Editing a nanobody against a YqgE/AlgH family protein

The starting design is a 123-residue nanobody that has no well-defined position on its target, a YqgE/AlgH family protein from Actinomycetota. All the structures and binding outcomes described here are computed predictions, and none has been measured in an experiment.

Target sequence: MAGRLLVATPILGDPNFFRTVILLLDHGDHGSAGVVLNRPVDERVVALIPSLEGSVDASATISFGGPVEPNGVLGVTLQSGELVPADLDEIDIGRPLRIFMGYAGWSPGQLEDELSEHAWWVIEGRPADVFGPEPEELWHRVVARQPDRRRLLANMPEDPRTN

Starting nanobody sequence: QVQLVETGGGLVQAGGSLRLSCAASGSTFLLLKMGWFRQAPGKEREFVATISSTGGSTYYADSVKGRFTISRDNGKNMVYLQMHSLKPEDTAIYYCAATHSSLGRGPEDFPYWGQGTQVTVSS

Residues are numbered sequentially along each chain, not by an antibody scheme. Each trial edits the binding loops (CDR1, CDR2 and CDR3) of the parent sequence, meaning the best design so far, and is compared with it.

The first trial evaluates S52R, which is predicted to hurt binding. A small serine in CDR2 becomes a long, positively charged arginine. Neither version settles into a reliable position on the target, so there are no contacts to explain the loss.

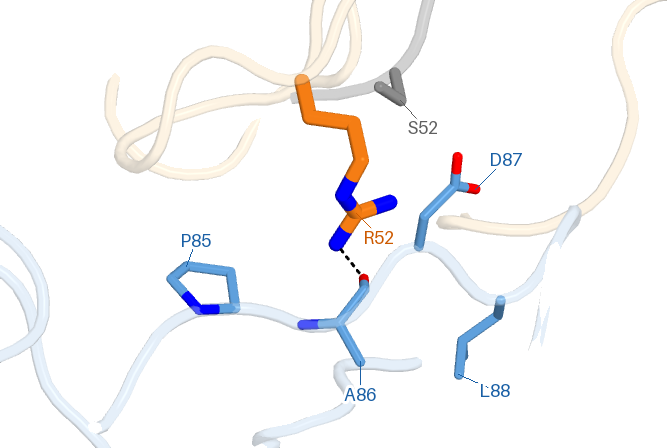
S52R near target Pro85, Ala86, Asp87 and Leu88, with the old side chain in gray, the new one in orange and target residues in blue. Only one of the repeated predictions is pictured each time, with dashes for its possible hydrogen bonds; a bond that most other predictions lack is treated as absent in the text.

As a variant of the parent sequence, T54D+S57F+Y59R is a weaker predicted binder. These edits put an acid, an aromatic ring and a base into CDR2. The nanobody's placement remains uncertain, and the loss cannot be assigned to any one of them.

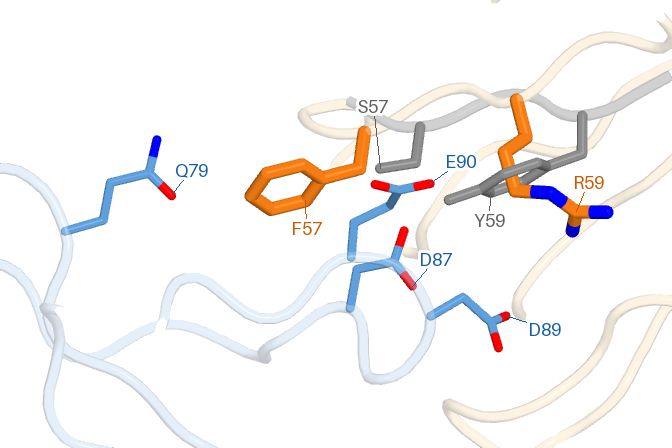
S57F and Y59R, with target Gln79, Asp87, Asp89 and Glu90.

After T54L, the nanobody is expected to bind more loosely. Leucine makes this CDR2 position larger and more hydrophobic, but again no dependable interface emerges to suggest a reason. The starting design remains the parent sequence.

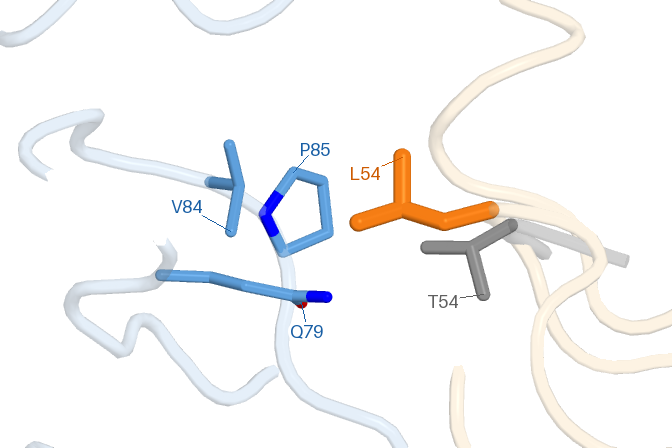
T54L, with target Gln79, Val84 and Pro85.

The predicted effect of S52F on binding is strongly favorable. The nanobody now takes a defined position, with its Phe52 lying against target Pro85, Ala86 and Asp87. Proline and alanine offer nonpolar surface that a flat aromatic ring can cover, which may explain why phenylalanine does better than either the small serine or the charged arginine. S52F is carried forward.

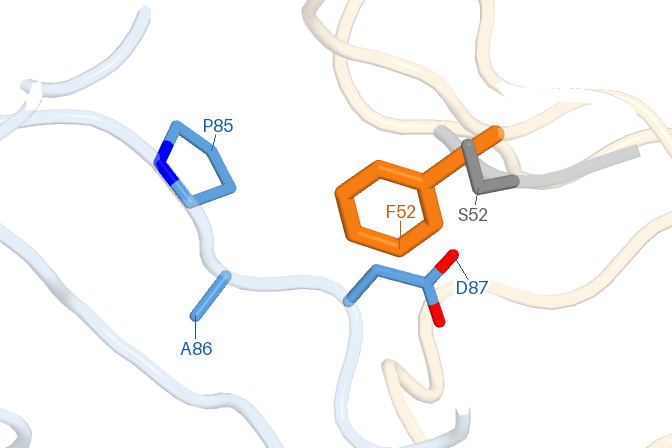
S52F, with target Pro85, Ala86 and Asp87.

For the R105Y variant, we'd expect binding to be weaker than the parent sequence's. In CDR3, Arg105 rests against target Asp89 and forms a salt bridge with target Glu90, whereas tyrosine only grazes Asp89. This acidic loop probably suits a flexible, positively charged side chain better than a neutral ring, and arginine stays.

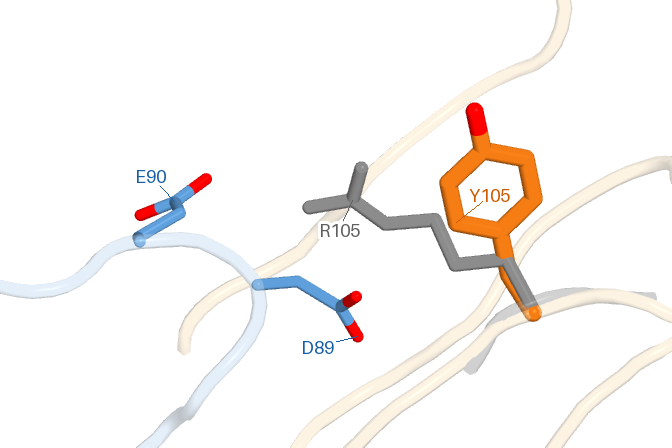
R105Y, with target Asp89 and Glu90.

When F29T+T54N+P111E is modeled, the complex is greatly stabilized. In CDR1, Phe29 has no consistent contact, but the smaller, polar Thr29 fits against target Asp26, His30, Gly31 and Ser32. Its neighbors change partners too: binder Leu30 gains contact with target Ala33 and Tyr103, and binder Leu32 with target Leu74, while binder Leu31 leaves target Ala33.

The other edits look less helpful. In CDR2, Asn54 gives up threonine's contacts with target Val84 and Pro85. In CDR3, Glu111 replaces a proline that has no steady partner and brings a negative charge near target Glu69, which also loses its hydrogen bond to binder His100. A better-seated CDR1 is a plausible source of the gain, but this trial cannot separate the edits. All three are carried forward.

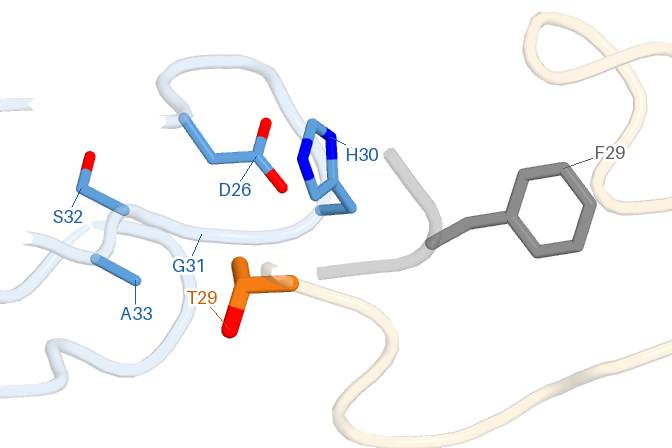
F29T, with the old binder laid onto the new pose beside target Asp26, His30, Gly31, Ser32 and Ala33.

Binding is evaluated for L30S+S101Q+L103N, which is predicted to hurt it badly. In the parent sequence, Leu30 lies against target Asp26, Ala33 and Tyr103, Ser101 hydrogen-bonds to the backbone of target Val73, and Leu103 touches target Leu88. The variant can no longer be placed reliably. Making both leucines polar may remove important hydrophobic contact, though the longer glutamine could also be responsible.

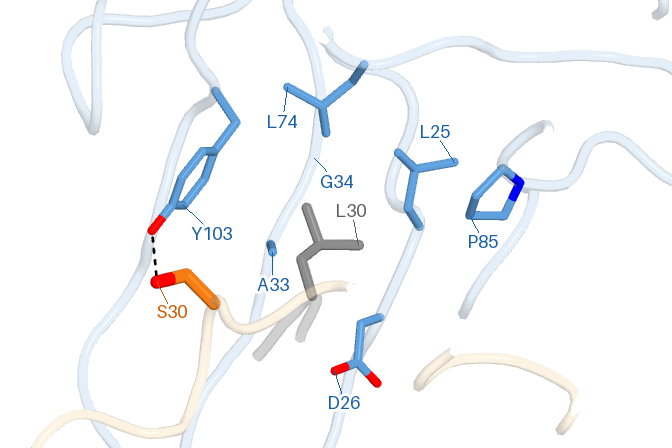
L30S, with target residues including Asp26, Ala33, Leu74 and Tyr103.

As a variant of the parent sequence, T28Y is a weaker predicted binder. Binder Thr28 only brushes target Asp26 and His30, while tyrosine hydrogen-bonds to Asp26 and spreads across target His30 through Ala33. However, binder Thr29 loses contact with target Gly31 and Ser32, and the backbone hydrogen bond of binder Leu30 switches from target Asp26 to Tyr103. The large ring seems to gain its contacts at its neighbors' expense, which is a reason to inspect the whole loop after any edit.

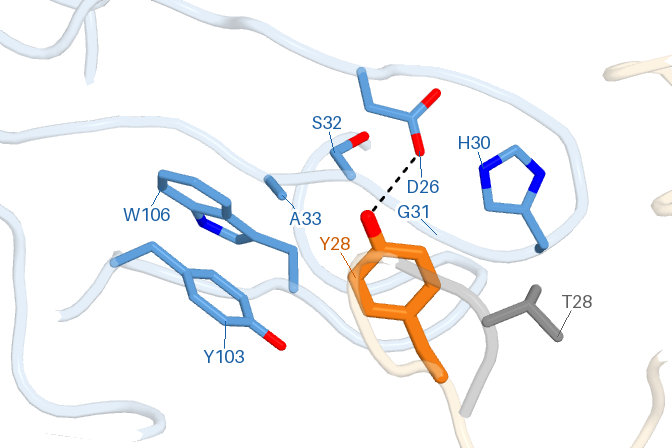
T28Y, with the old binder laid onto the new pose beside target residues including Asp26, His30, Gly31, Ser32 and Ala33.

After T29F+F52S+H100R, the nanobody is expected to bind far more loosely, and it loses its defined position. Two edits restore starting residues, removing the threonine that meets target Asp26 and His30 and the ring that covers target Pro85. The third replaces binder His100, which touches target Glu69 and hydrogen-bonds to target Tyr103. Given the earlier result for S52F, losing Phe52 probably contributes, but the share of each edit is unknown.

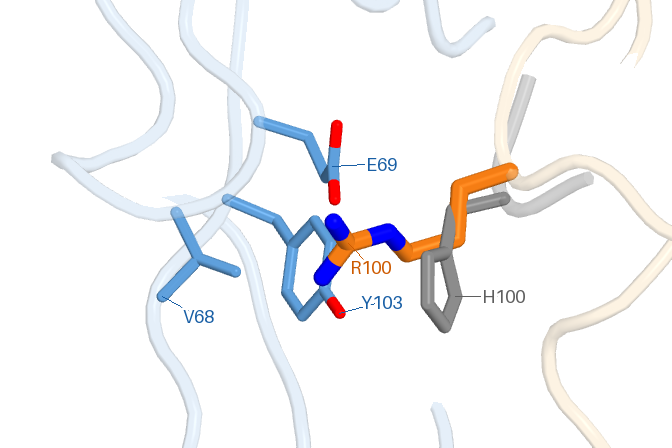
H100R, with the variant laid onto the earlier design's pose beside target Val68, Glu69 and Tyr103.

The computed effect of T28I+H100R+R105Y on binding is severely detrimental, and no reliable arrangement remains. Binder Thr28 has little contact to lose, but His100 is bonded to target Tyr103, and Arg105 to target Glu90 and the backbone of Asp89. R105Y alone is unfavorable in an earlier parent sequence, so it may account for part of this loss.

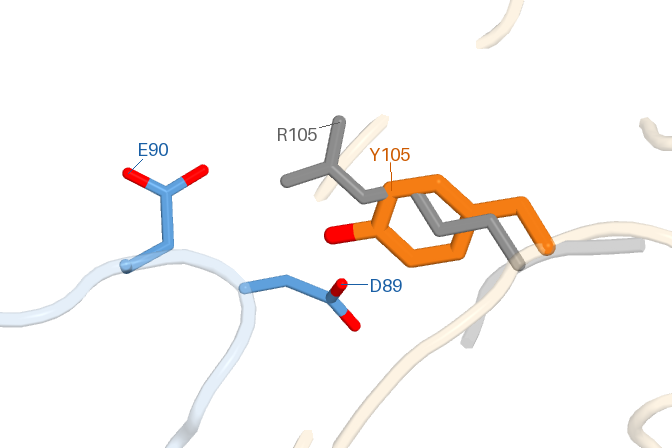
R105Y, with the variant laid onto the earlier design's pose beside target Asp89 and Glu90.

For the S57N+S101T+L103I variant, we'd expect binding on par with the parent sequence's. Binder Asn57 turns a faint contact with target Asp87 into a hydrogen bond. Binder Thr101 touches target Gly72 in place of serine's bond to target Val73, and binder Ile103 keeps target Leu88 while also reaching target Leu52. Against this, the binder loses the salt bridge from Lys33 to target Asp87, the contact of Ser102 with target Leu74, and the bond from Arg105 to the backbone of target Asp89. Gains and losses appear to cancel, and the edits are not kept.

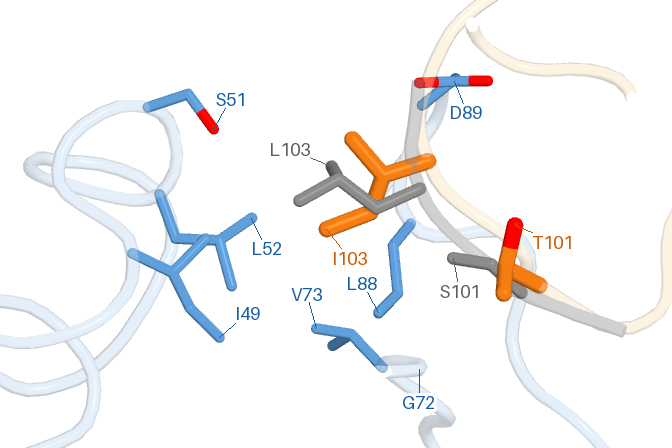
L103I and S101T, with target residues including Leu52, Gly72, Val73 and Leu88.

When T29F+H100R+L103A is modeled, the complex is greatly destabilized, leaving the nanobody's position unresolved. The edits put a bulky ring back in CDR1, remove the histidine bonded to target Tyr103, and shorten the side chain that reaches target Leu88. H100R recurs in heavy losses, which makes it suspect, but it always comes with other edits that could explain them.

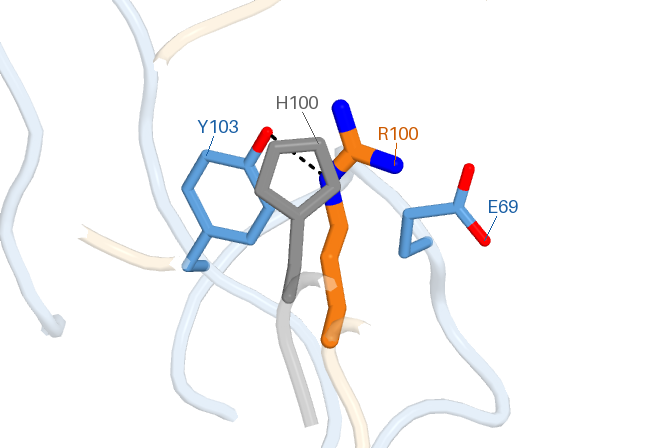
H100R, with target Glu69 and Tyr103.

Binding is evaluated for T28I alone, which is predicted neither to help nor to hurt. Isoleucine makes firmer contact with target His30, while binder His100 loses its hydrogen bond to target Tyr103. Branched like threonine and smaller than tyrosine, isoleucine presumably fits without displacing binder Thr29. Threonine is retained, and the result suggests that the loss with T28I+H100R+R105Y owes more to the CDR3 edits.

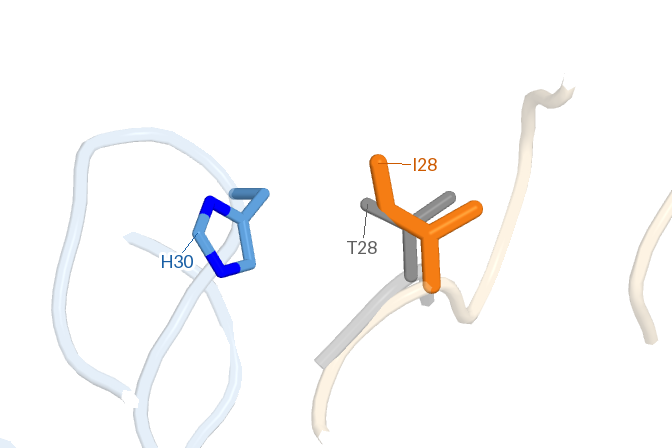
T28I, with target His30.

As a variant of the parent sequence, S102G is predicted to be about equally effective. In CDR3, Ser102 touches target Leu74 and Leu88 and hydrogen-bonds to the backbone of target Gly75 and Ala86. Glycine gives up these contacts but keeps the backbone-to-backbone hydrogen bonds with target Val73 and Leu88. The main chain therefore seems to matter more than the side chain here. With nothing gained, serine stays.

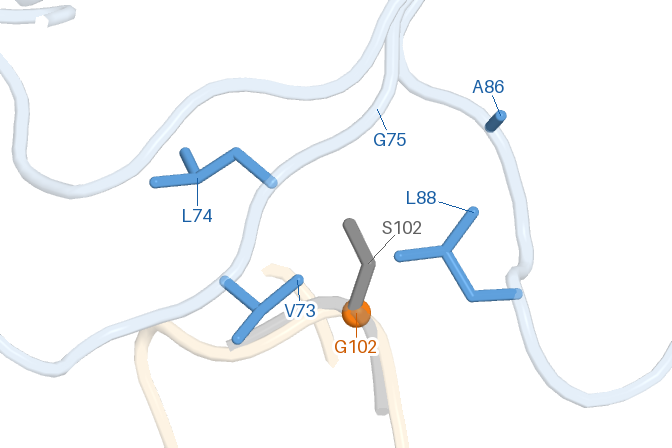
S102G, with target Val73, Leu74, Gly75, Ala86 and Leu88.

After L30G, the nanobody is expected to bind much more loosely. Leucine's close fit against target Asp26, Ala33 and Tyr103 dwindles to glancing contact, and its backbone hydrogen bond to Asp26 disappears. The effects spread: binder Phe52 leaves target Pro85, binder Lys33 loses its salt bridge to target Asp87, and binder Arg105 loses its bond to the backbone of target Asp89. New contacts from binder Thr29 to target His30 and Ala33, and from Arg105 to Asp87, do not compensate. Leucine probably anchors CDR1 in a way that flexible glycine, with no side chain, cannot.

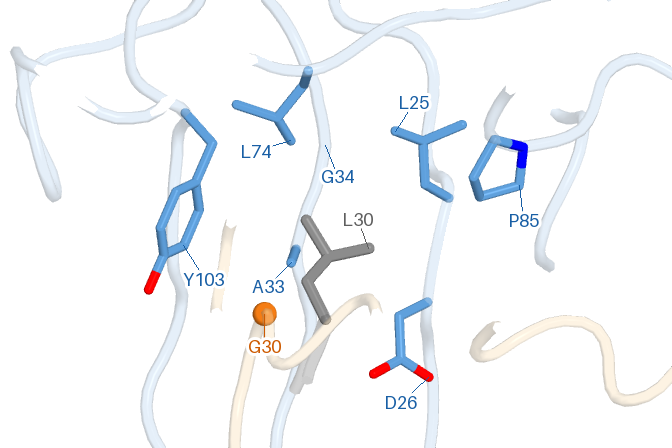
L30G, with target residues including Asp26, Ala33, Pro85 and Tyr103.

The predicted effect of R105K on binding is roughly neutral. Lysine stays against target Asp89 but lacks arginine's bond to that residue's backbone and its salt bridge with target Glu90. Meanwhile, binder Tyr59 gains a hydrogen bond to target Asp87. Taken with R105Y, this suggests that a long, positive side chain near the acidic loop matters more than one particular salt bridge. The parent sequence is unchanged.

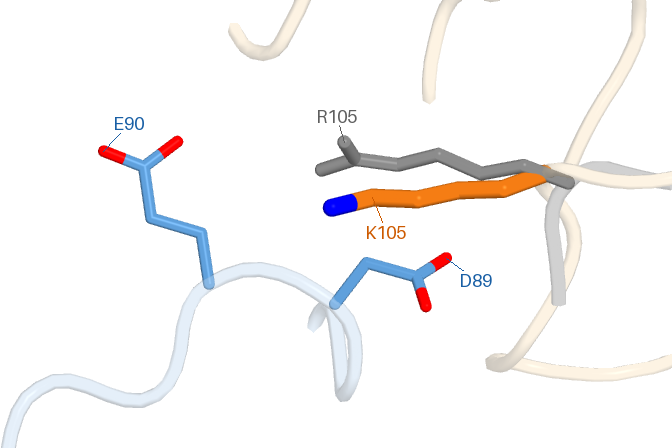
R105K, with target Asp89 and Glu90.

The best design overall carries F29T+S52F+T54N+P111E. It is predicted to bind far better than the starting design, with moderate confidence in the modeled interface.

Final nanobody sequence: QVQLVETGGGLVQAGGSLRLSCAASGSTTLLLKMGWFRQAPGKEREFVATIFSNGGSTYYADSVKGRFTISRDNGKNMVYLQMHSLKPEDTAIYYCAATHSSLGRGPEDFEYWGQGTQVTVSS

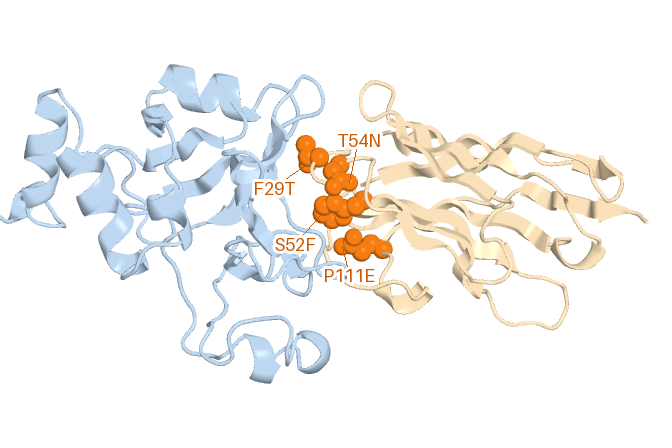
The whole final complex, with the target in pale blue, the binder in pale orange and the side chains that differ from the start as orange spheres.

Against this target, the predictions favor two hydrophobic anchors on the binder, each supported by a single-edit trial: a phenylalanine at position 52 over target Pro85 to Asp87, and a leucine at position 30 against target Ala33 and Tyr103. Nearby, binder Leu32 meets target Leu74 and Pro85. A small, polar residue at binder position 29 appears to suit the surface around target Asp26 and His30, although that evidence comes only from combined edits.

They also favor positive charge facing target Asp87, Asp89 and Glu90, supplied by binder Lys33 and by arginine or lysine at position 105. CDR3 pairs its backbone with target Val73 and Leu88 through a small residue at position 102, either serine or glycine. Around it, the better designs keep histidine at 100, serine or threonine at 101, and leucine or isoleucine at 103.

The binder changes to avoid, according to the predictions, are stripping the side chain from position 30, putting serine or arginine at 52, and placing tyrosine at 28 or 105. Arginine at 100 and a polar or very short residue at 103 also deserve caution, though none is tested alone. Extra contacts look worthwhile only when they leave the existing interface in place.